A methionine on a helix sits near the middle of this site, with more methionines close by: greasy, flexible side chains ringed by charged ones. The surface belongs to a GatB/YqeY domain-containing protein from the Terrabacteria group, and the sequence shown may be only one domain of it. The task is to improve a 93-residue minibinder against it. Every structure and every binding outcome here is a computer estimate; none has been measured.

Target sequence: MSLLERLTADMKEAMKAKEAGKVRLSTIRMAKSAIKNAEIEKKRELTEEEIIEVIAREVKQRRDAMEEYRKAGREDIVQQLEAEVAVLLPYLPEQLDENQLRQLIQEAIAATGAQGPKEMGKVMGYLMPKIKGRADGKLVNHLVKEYLG

Starting binder sequence: MEKKTPEELLEEMREILEQAKDFPGGREDMEEVLKSLEEAEELTEEMLEEMLQAINDKAFELVENDIDSDIIYLFGKFADVFNQFLEAFEEEQ

Predicted complex (target, then binder):
């Protein structure tokens, strides 16, 4: 079953759950809308990888908003956004933890021979296809800068 | 070991820009870099080092904004070729 088919089926299930499915339903609707908007922009249907990218972006947007609302003391909004992220995460590949990401970055540096920050382009070109949909960009940037100096 | 000429490296950058035509997020930055290289009356190491820093900063921005975008792969390749151009320029000094 494709991701788009899964989203559609899960949306129908959330409708049947009435009030208990309300957050799940609205979140899946937003994800499907984002996919549709991306299809309109590209003038074609998205691949499975591209759908993963859209969903990953939806997760990132919510996590960024959570940081801002947490600073503002709005834990009520933070909890709502956490619930939305929890709805979206099952559609993404298993996420890399910090130790796994460190290992992949070290492998990229070794494979490319990069010796300093001027050679960051080699590292990024090698690394990015391997971590698609599985990593947070802020963490990746932090770790790449740590290892390249 | 044989090194590429600055002209060959410029052509590689142009080829990467052409591959990026469907990805507007970093394409404009690549266009601006190539325009600056082609229009400058005199290139200096300081100018090229500042440009490389700006390119690398943009690459980190792209990763932070949308780590899964295909433009990042192309922009990484572009940054690497630009660094080779800078290295070739430095060796001719």
């Amino acid at each position: 079953m494709s991701l788009l088919e899964r989203l559609t089926a899960d949306m129908k299930e959330a409708m049947k759950a009435k009030e208990a499915g309300k957050v799940r339903l609205s979140t899946i609707r937003m994800a499907k809308s984002a996919i549709k908007n991306a299809e309109i922009e590209k003038k074609r249907e998205l691949t499975e990888e591209e759908i993963i990218e859209v969903i990953a972006r939806e997760v990132k947007q919510r996590r960024d908003a959570m940081e801002e609302y947490r600073k503002a003391g709005r834990e009520d909004i933070v909890q709502q956004l956490e619930a939305e992220v929890a709805v979206l995460l099952p559609y993404l590949p298993e996420q890399l933890d910090e130790n796994q990401l460190r290992q992949l970055i070290q492998e990229a540096i070794a494979a490319t021979g990069a010796q300093g920050p001027k050679e960051m382009g080699k590292v990024m070109g090698y690394l990015m296809p391997k971590i698609k949909g599985r990593a947070d960009g802020k963490l990746v940037n932090h770790l790449v800068k740590e290892y390249l100096g | 070991m044989e090194k590429k000429t600055p002209e060959e490296l410029l052509e590689e950058m142009r080829e990467i820009l052409e591959q990026a035509k469907d990805f507007p997020g970093g394409r404009e930055d690549m266009e601006e870099v190539l325009k600056s290289l082609e229009e400058a009356e005199e290139l200096t190491e300081e100018m090229l080092e500042e440009m490389l820093q700006a390119i690398n900063d943009k690459a980190f921005e792209l990763v932070e904004n949308d780590i899964d975008s295909d433009i990042i792969y192309l922009f990484g390749k572009f940054a690497d070729v630009f660094n080779q151009f800078l290295e070739a320029f430095e060796e001719e000094q």

The central methionine is the target's M124, flanked by M120 and M128. In the starting model, the binder's helix 3 lays F60 and V63 over this patch, and A59 meets M120. A loop follows, where D66 pairs with the target's R57, I67 rests on A135, G137 and V140, and D68 reaches K132 and G133. Helix 4 then brings I72 to M128 and Y73 to G125 and P129, while E90 pairs with K118. Each candidate below changes the parent, meaning the best design so far.

## S69→Y

Problem: S69 lies in the binder's loop between helices 3 and 4. What happens when this small polar residue becomes a large aromatic one?

Solution: The S69→Y candidate is predicted to bind much worse, so the parent stays. S69 has no lasting contact with the target in the parent. With Y69 the model cannot settle on a trustworthy placement, so no new contacts can be read. The loop may simply lack room for the bulky ring.

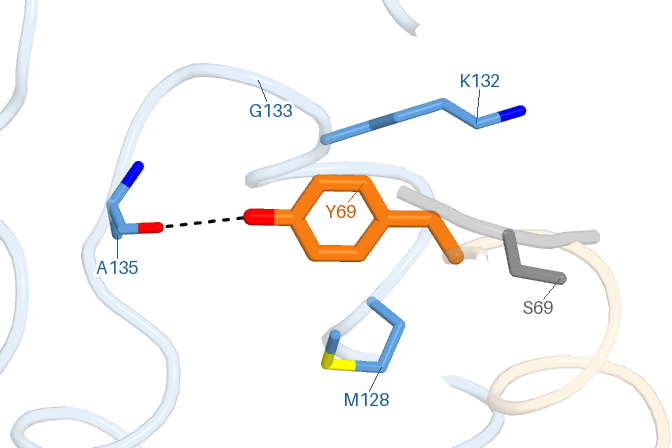
S69→Y, with the old side chain in gray, the new one in orange and the target's M128, K132, G133 and A135 in blue. Each close-up shows one of several predicted models, with close polar atoms joined by dashes; the text goes by what most predictions agree on, which may be fewer bonds.

## E90→R

Problem: E90 sits towards the end of helix 4. Can its negative charge be swapped for a positive one?

Solution: This substitution is predicted to bind worse, and E90 is kept. In the parent, E90 forms a salt bridge with the target's K118. R90 instead places a positive charge near that lysine, and the likely cost is repulsion where there was attraction. Contacts from N56 to M120, F60 to M124 and V63 to M128 also disappear.

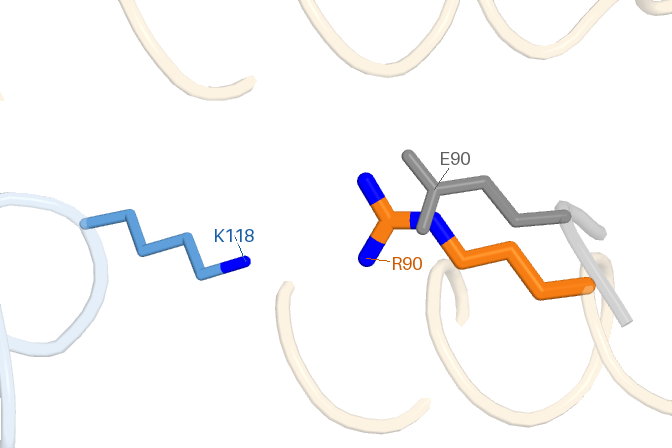
E90→R beside the target's K118.

## D68→Q

Problem: D68 is another loop residue. Does the site accept a longer, uncharged side chain in its place?

Solution: No gain here: the D68→Q candidate is predicted to bind worse and is set aside. D68 lies against the target's K132, and its side chain hydrogen-bonds to the backbone of G133. Q68 loses both and only grazes E53. I67 also loses A135 and V140, and N83 loses K118. Giving up a negative charge beside a lysine probably hurts.

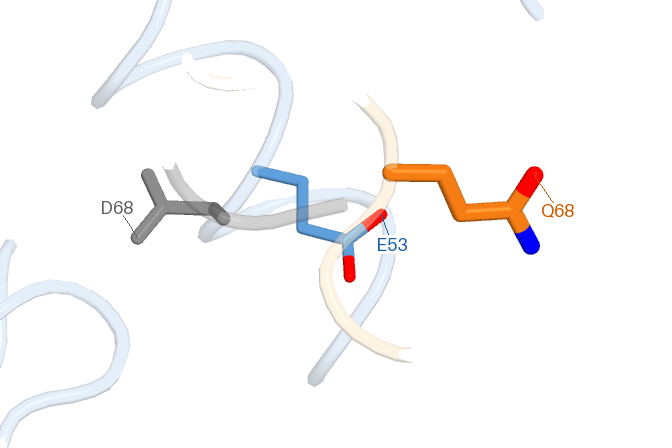
D68→Q near the target's E53, with the old binder laid onto the new pose.

## V63→A

Problem: V63 is on helix 3, facing the target. Is a smaller greasy side chain enough?

Solution: Much worse binding is predicted for V63→A, and the valine stays. V63 touches the target's M124, M128, G137, V140 and N141 in the parent. With A63, no reliable placement emerges. Alanine is still nonpolar but covers less surface, which may leave this greasy patch underfilled.

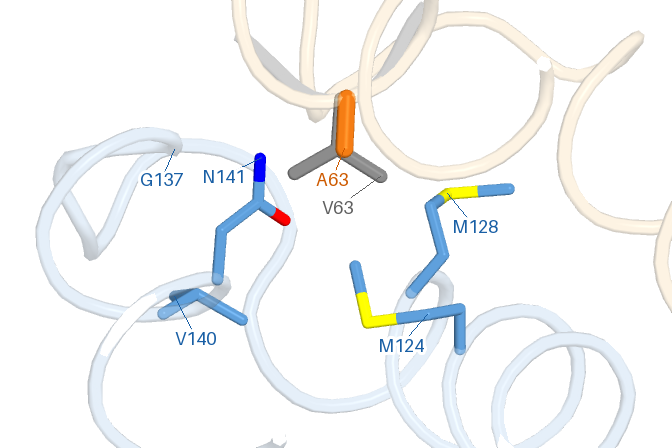
V63→A, with the target's M124, M128, G137, V140 and N141.

## Y73→M + G76→A

Problem: Y73 and G76 are neighbors on helix 4. What if the first trades its ring for a flexible chain while the second gains a methyl group?

Solution: Together, the two substitutions are predicted to bind better, and both carry forward into a new parent. M73 keeps the contacts Y73 had with the target's G125 and P129. A76 now touches M124, where G76 only skimmed G121 and K122. Elsewhere, E49 reaches K118 while V63 loses V140. The added nonpolar contact at M124 may help, but the pair was tried together, so neither change can claim the gain.

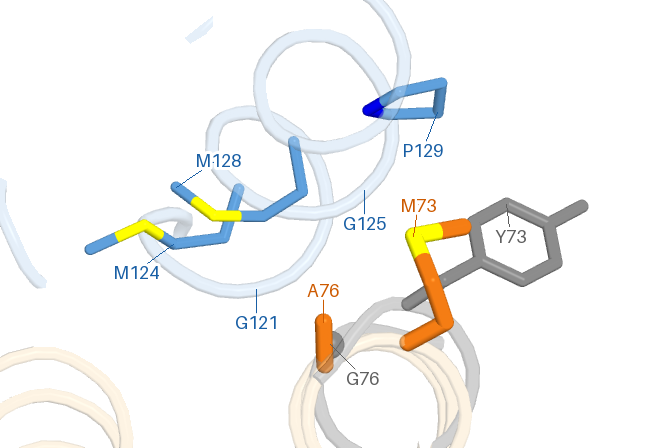
Y73→M + G76→A, with the target's G121, M124, G125, M128 and P129.

## F23→Y

Problem: F23 is in a loop near the binder's start. Does adding a hydroxyl group to its ring matter?

Solution: The F23→Y candidate is predicted to bind about as well as the parent, which is retained. Neither F23 nor Y23 makes a lasting contact with the target, which fits the lack of any real change.

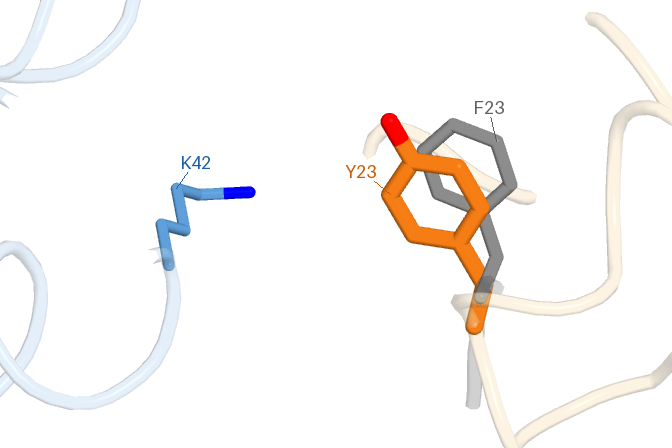
F23→Y, with the target's K42.

## E64→A

Problem: E64 follows V63 on helix 3. Can its charged side chain be trimmed away?

Solution: Trimming it is predicted to make binding much worse, so E64 remains. In the parent, E64 lies against the target's K138, and its backbone hydrogen-bonds to K60. A64 has only faint contact with K60, G137, K138 and N141, and V63 loses M128. Losing a negative charge among lysines is a plausible cause.

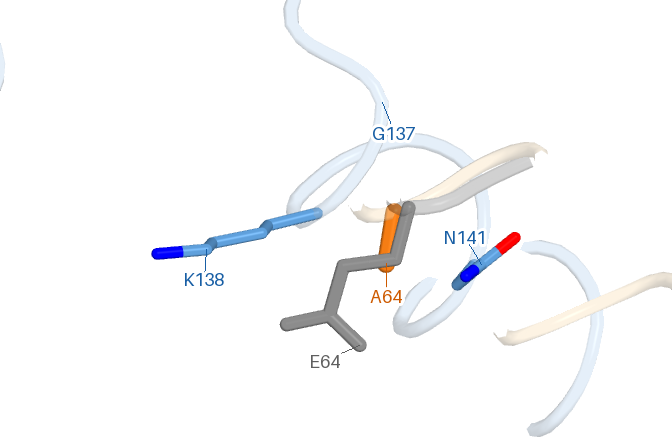
E64→A, with the target's G137, K138 and N141.

## F60→A + N83→Q

Problem: F60 is on helix 3 and N83 on helix 4. What follows if the first loses its ring and the second grows slightly longer?

Solution: The pair is predicted to bind much worse, and neither substitution is kept. F60 spans the target's M120, M124, N141, V144 and K145; A60 retains only the backbone hydrogen bond to N141. Q83 holds N83's contact with K118 and adds E119. A59, V63 and M73 each lose a contact, though D68 gains E53. The missing ring is the likelier culprit, but this candidate does not separate the two changes.

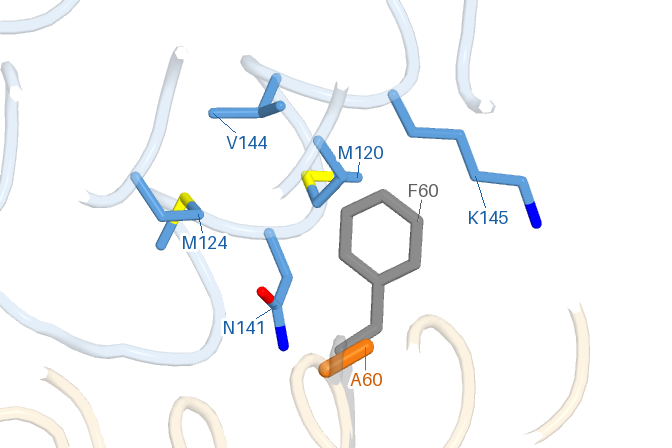
F60→A, with the target's M120, M124, N141, V144 and K145.

## F60→Y

Problem: Suppose position 60 keeps an aromatic ring but gains a hydroxyl group. Does that matter?

Solution: Hardly: F60→Y is predicted to bind about equally well, and the parent keeps F60. Y60 preserves every contact of F60, including the backbone hydrogen bond to the target's N141. Only E49's contact with K118 drops out. The shared ring probably explains the similar result.

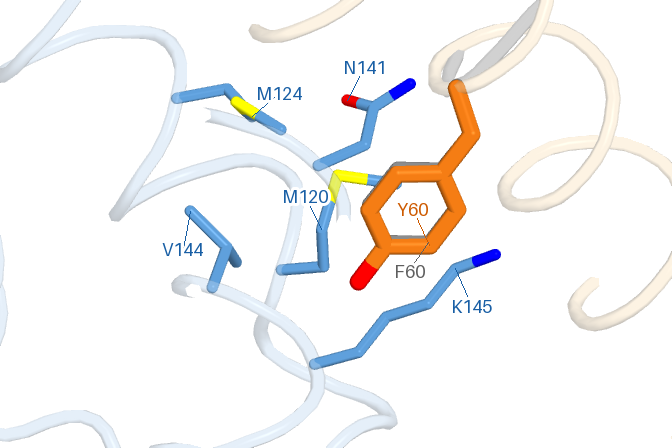
F60→Y, with the target's M120, M124, N141, V144 and K145.

## F60→N + I67→Q

Problem: Here a helix 3 residue and a loop residue both turn from greasy to polar. Can the site take it?

Solution: Much worse binding is predicted, and both original residues stay. N60 keeps the target's M120 and N141 but loses M124, V144 and K145. I67 rests on I131, A135, G137 and V140 in the parent, whereas Q67 only brushes E53 and R57. E64 gains a hydrogen bond to N141, yet N56 and A59 lose M120. Polar groups probably suit this nonpolar surface poorly, though the two effects cannot be told apart.

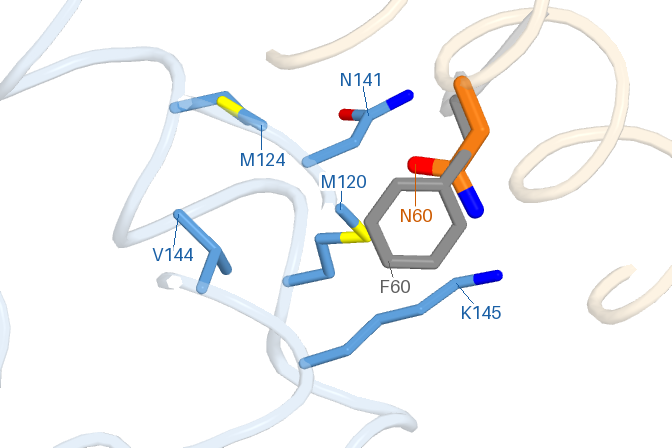
F60→N, with the target's M120, M124, N141, V144 and K145.

## A76→E

Problem: A76 now sits on helix 4. Would a long, charged side chain do better there?

Solution: The A76→E candidate is predicted to bind much worse, leaving A76 in the parent. A76 touches the target's M124; with E76 the model finds no dependable placement. A charge set against a greasy methionine, with extra bulk, is a reasonable suspect.

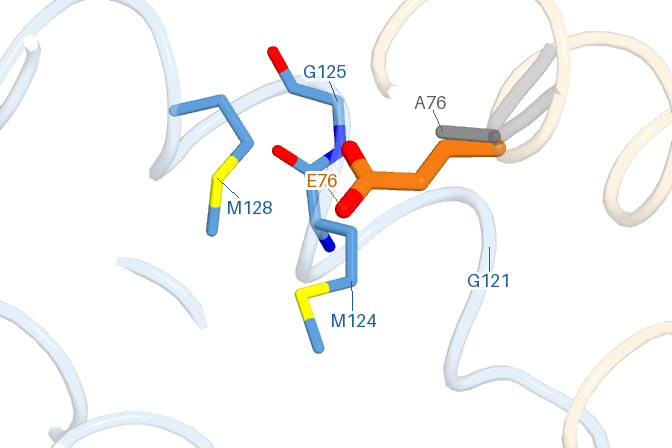
A76→E, laid onto the earlier design's pose, with the target's G121, M124, G125 and M128.

## I72→T

Problem: I72 is near the start of helix 4. Can it become smaller and partly polar?

Solution: Yes: I72→T is predicted to bind better and becomes part of the new parent. Both side chains touch the target's M128, so that contact does not explain the gain. D68 adds a backbone hydrogen bond to K132, but N56 loses its bond to the backbone of P117, E49 loses K118 and F60 loses V144. D66 and D70 also come near the like-charged E53 and E50. The contacts leave the improvement unexplained.

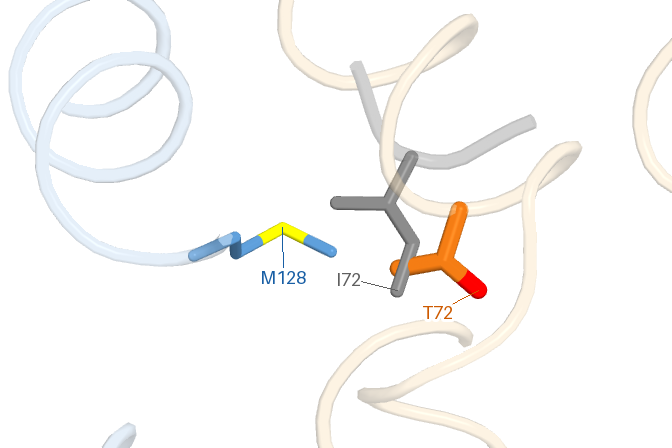
I72→T beside the target's M128.

## D70→E

Problem: D70 is at the start of helix 4. Does the same charge on a longer arm make a difference?

Solution: Little changes: D70→E is predicted to bind about as well, and D70 is retained. D70 sits near the target's E50 and E53, both of like charge. E70 just grazes E53, while A76 regains M124. Keeping the same charge may be why the result barely moves.

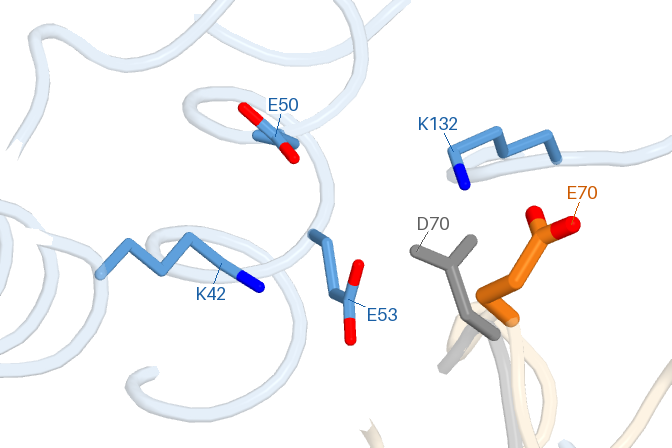
D70→E, with the target's K42, E50, E53 and K132.

## A59→I

Problem: A59 is on helix 3, just before F60. Would a bigger greasy side chain fill more space?

Solution: It is predicted to bind worse, so A59 stays. A59 touches the target's M120; I59 shifts to M124 instead. N56, V63 and A76 even gain contacts, so a contact tally does not account for the loss. Isoleucine's extra bulk may fit badly here.

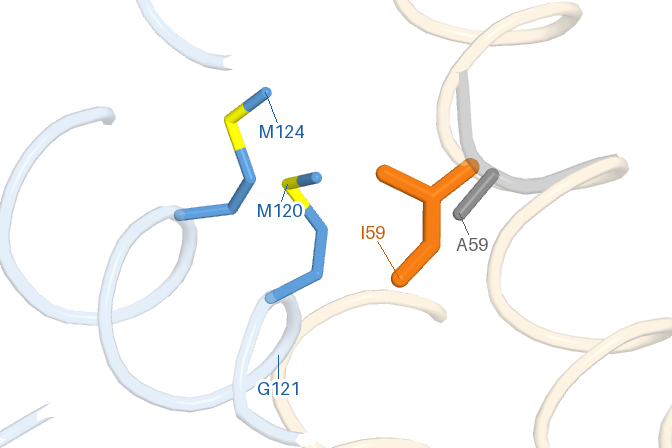
A59→I, with the target's M120, G121 and M124.

## D66→Q + I67→E

Problem: Two adjacent loop residues change: one loses its charge, the other gains one. Does the loop tolerate this?

Solution: The candidate is predicted to bind worse, and the parent is kept. D66's salt bridge with the target's R57 is gone, and Q66 lies on K60. I67 leaves G137 and V140, with E67 only skimming E53 and R57. D68 swaps its K132 and G133 contacts for a salt bridge with K42. Losing one charge pair and one greasy contact could both matter, but their shares are unknown.

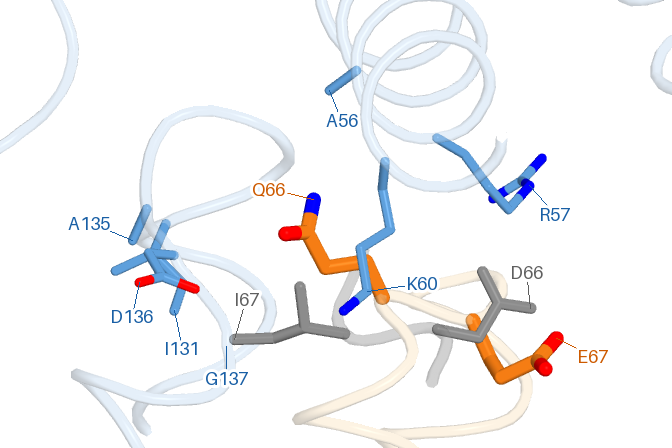
D66→Q + I67→E, with the target's A56, R57, K60, I131, A135, D136 and G137.

## The design that remains

The overall best is the starting binder with Y73→M, G76→A and I72→T, and it is predicted to bind much better than the start.

Final binder sequence: MEKKTPEELLEEMREILEQAKDFPGGREDMEEVLKSLEEAEELTEEMLEEMLQAINDKAFELVENDIDSDITMLFAKFADVFNQFLEAFEEEQ

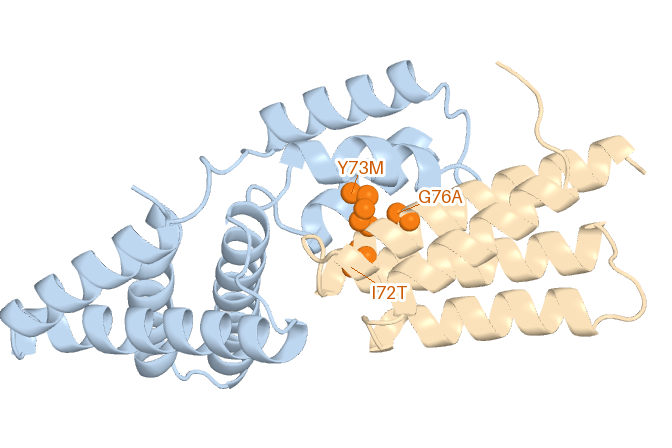
The whole final complex, with the target in pale blue, the binder in pale orange and the changed side chains as orange spheres.

## What this target wants from a binder

The predictions favor a greasy core over the target's M120, M124 and M128. Position 63 wants valine rather than the smaller alanine. Position 60 suits an aromatic ring, phenylalanine or tyrosine; alanine and asparagine fared badly there, though only alongside other changes. Position 67 appears to want a nonpolar side chain, with the same caution.

Around that core, negative charges suit the target's basic residues: E64 by K138, D68 by K132, and E90 by K118 in the starting design. D66 by R57 looks useful too, but was tested only in a pair. At position 70, aspartate and glutamate serve about equally.

Small residues fit where helices come close: alanine at 59 rather than isoleucine, and alanine at 76 rather than glutamate. Threonine at 72 is favored over isoleucine for reasons the contacts do not show. Methionine at 73 came in with alanine at 76, so their separate worth is open.

What to avoid is a positive charge facing K118, a charge against M124, a bulky ring at loop position 69, and polar replacements in the greasy core.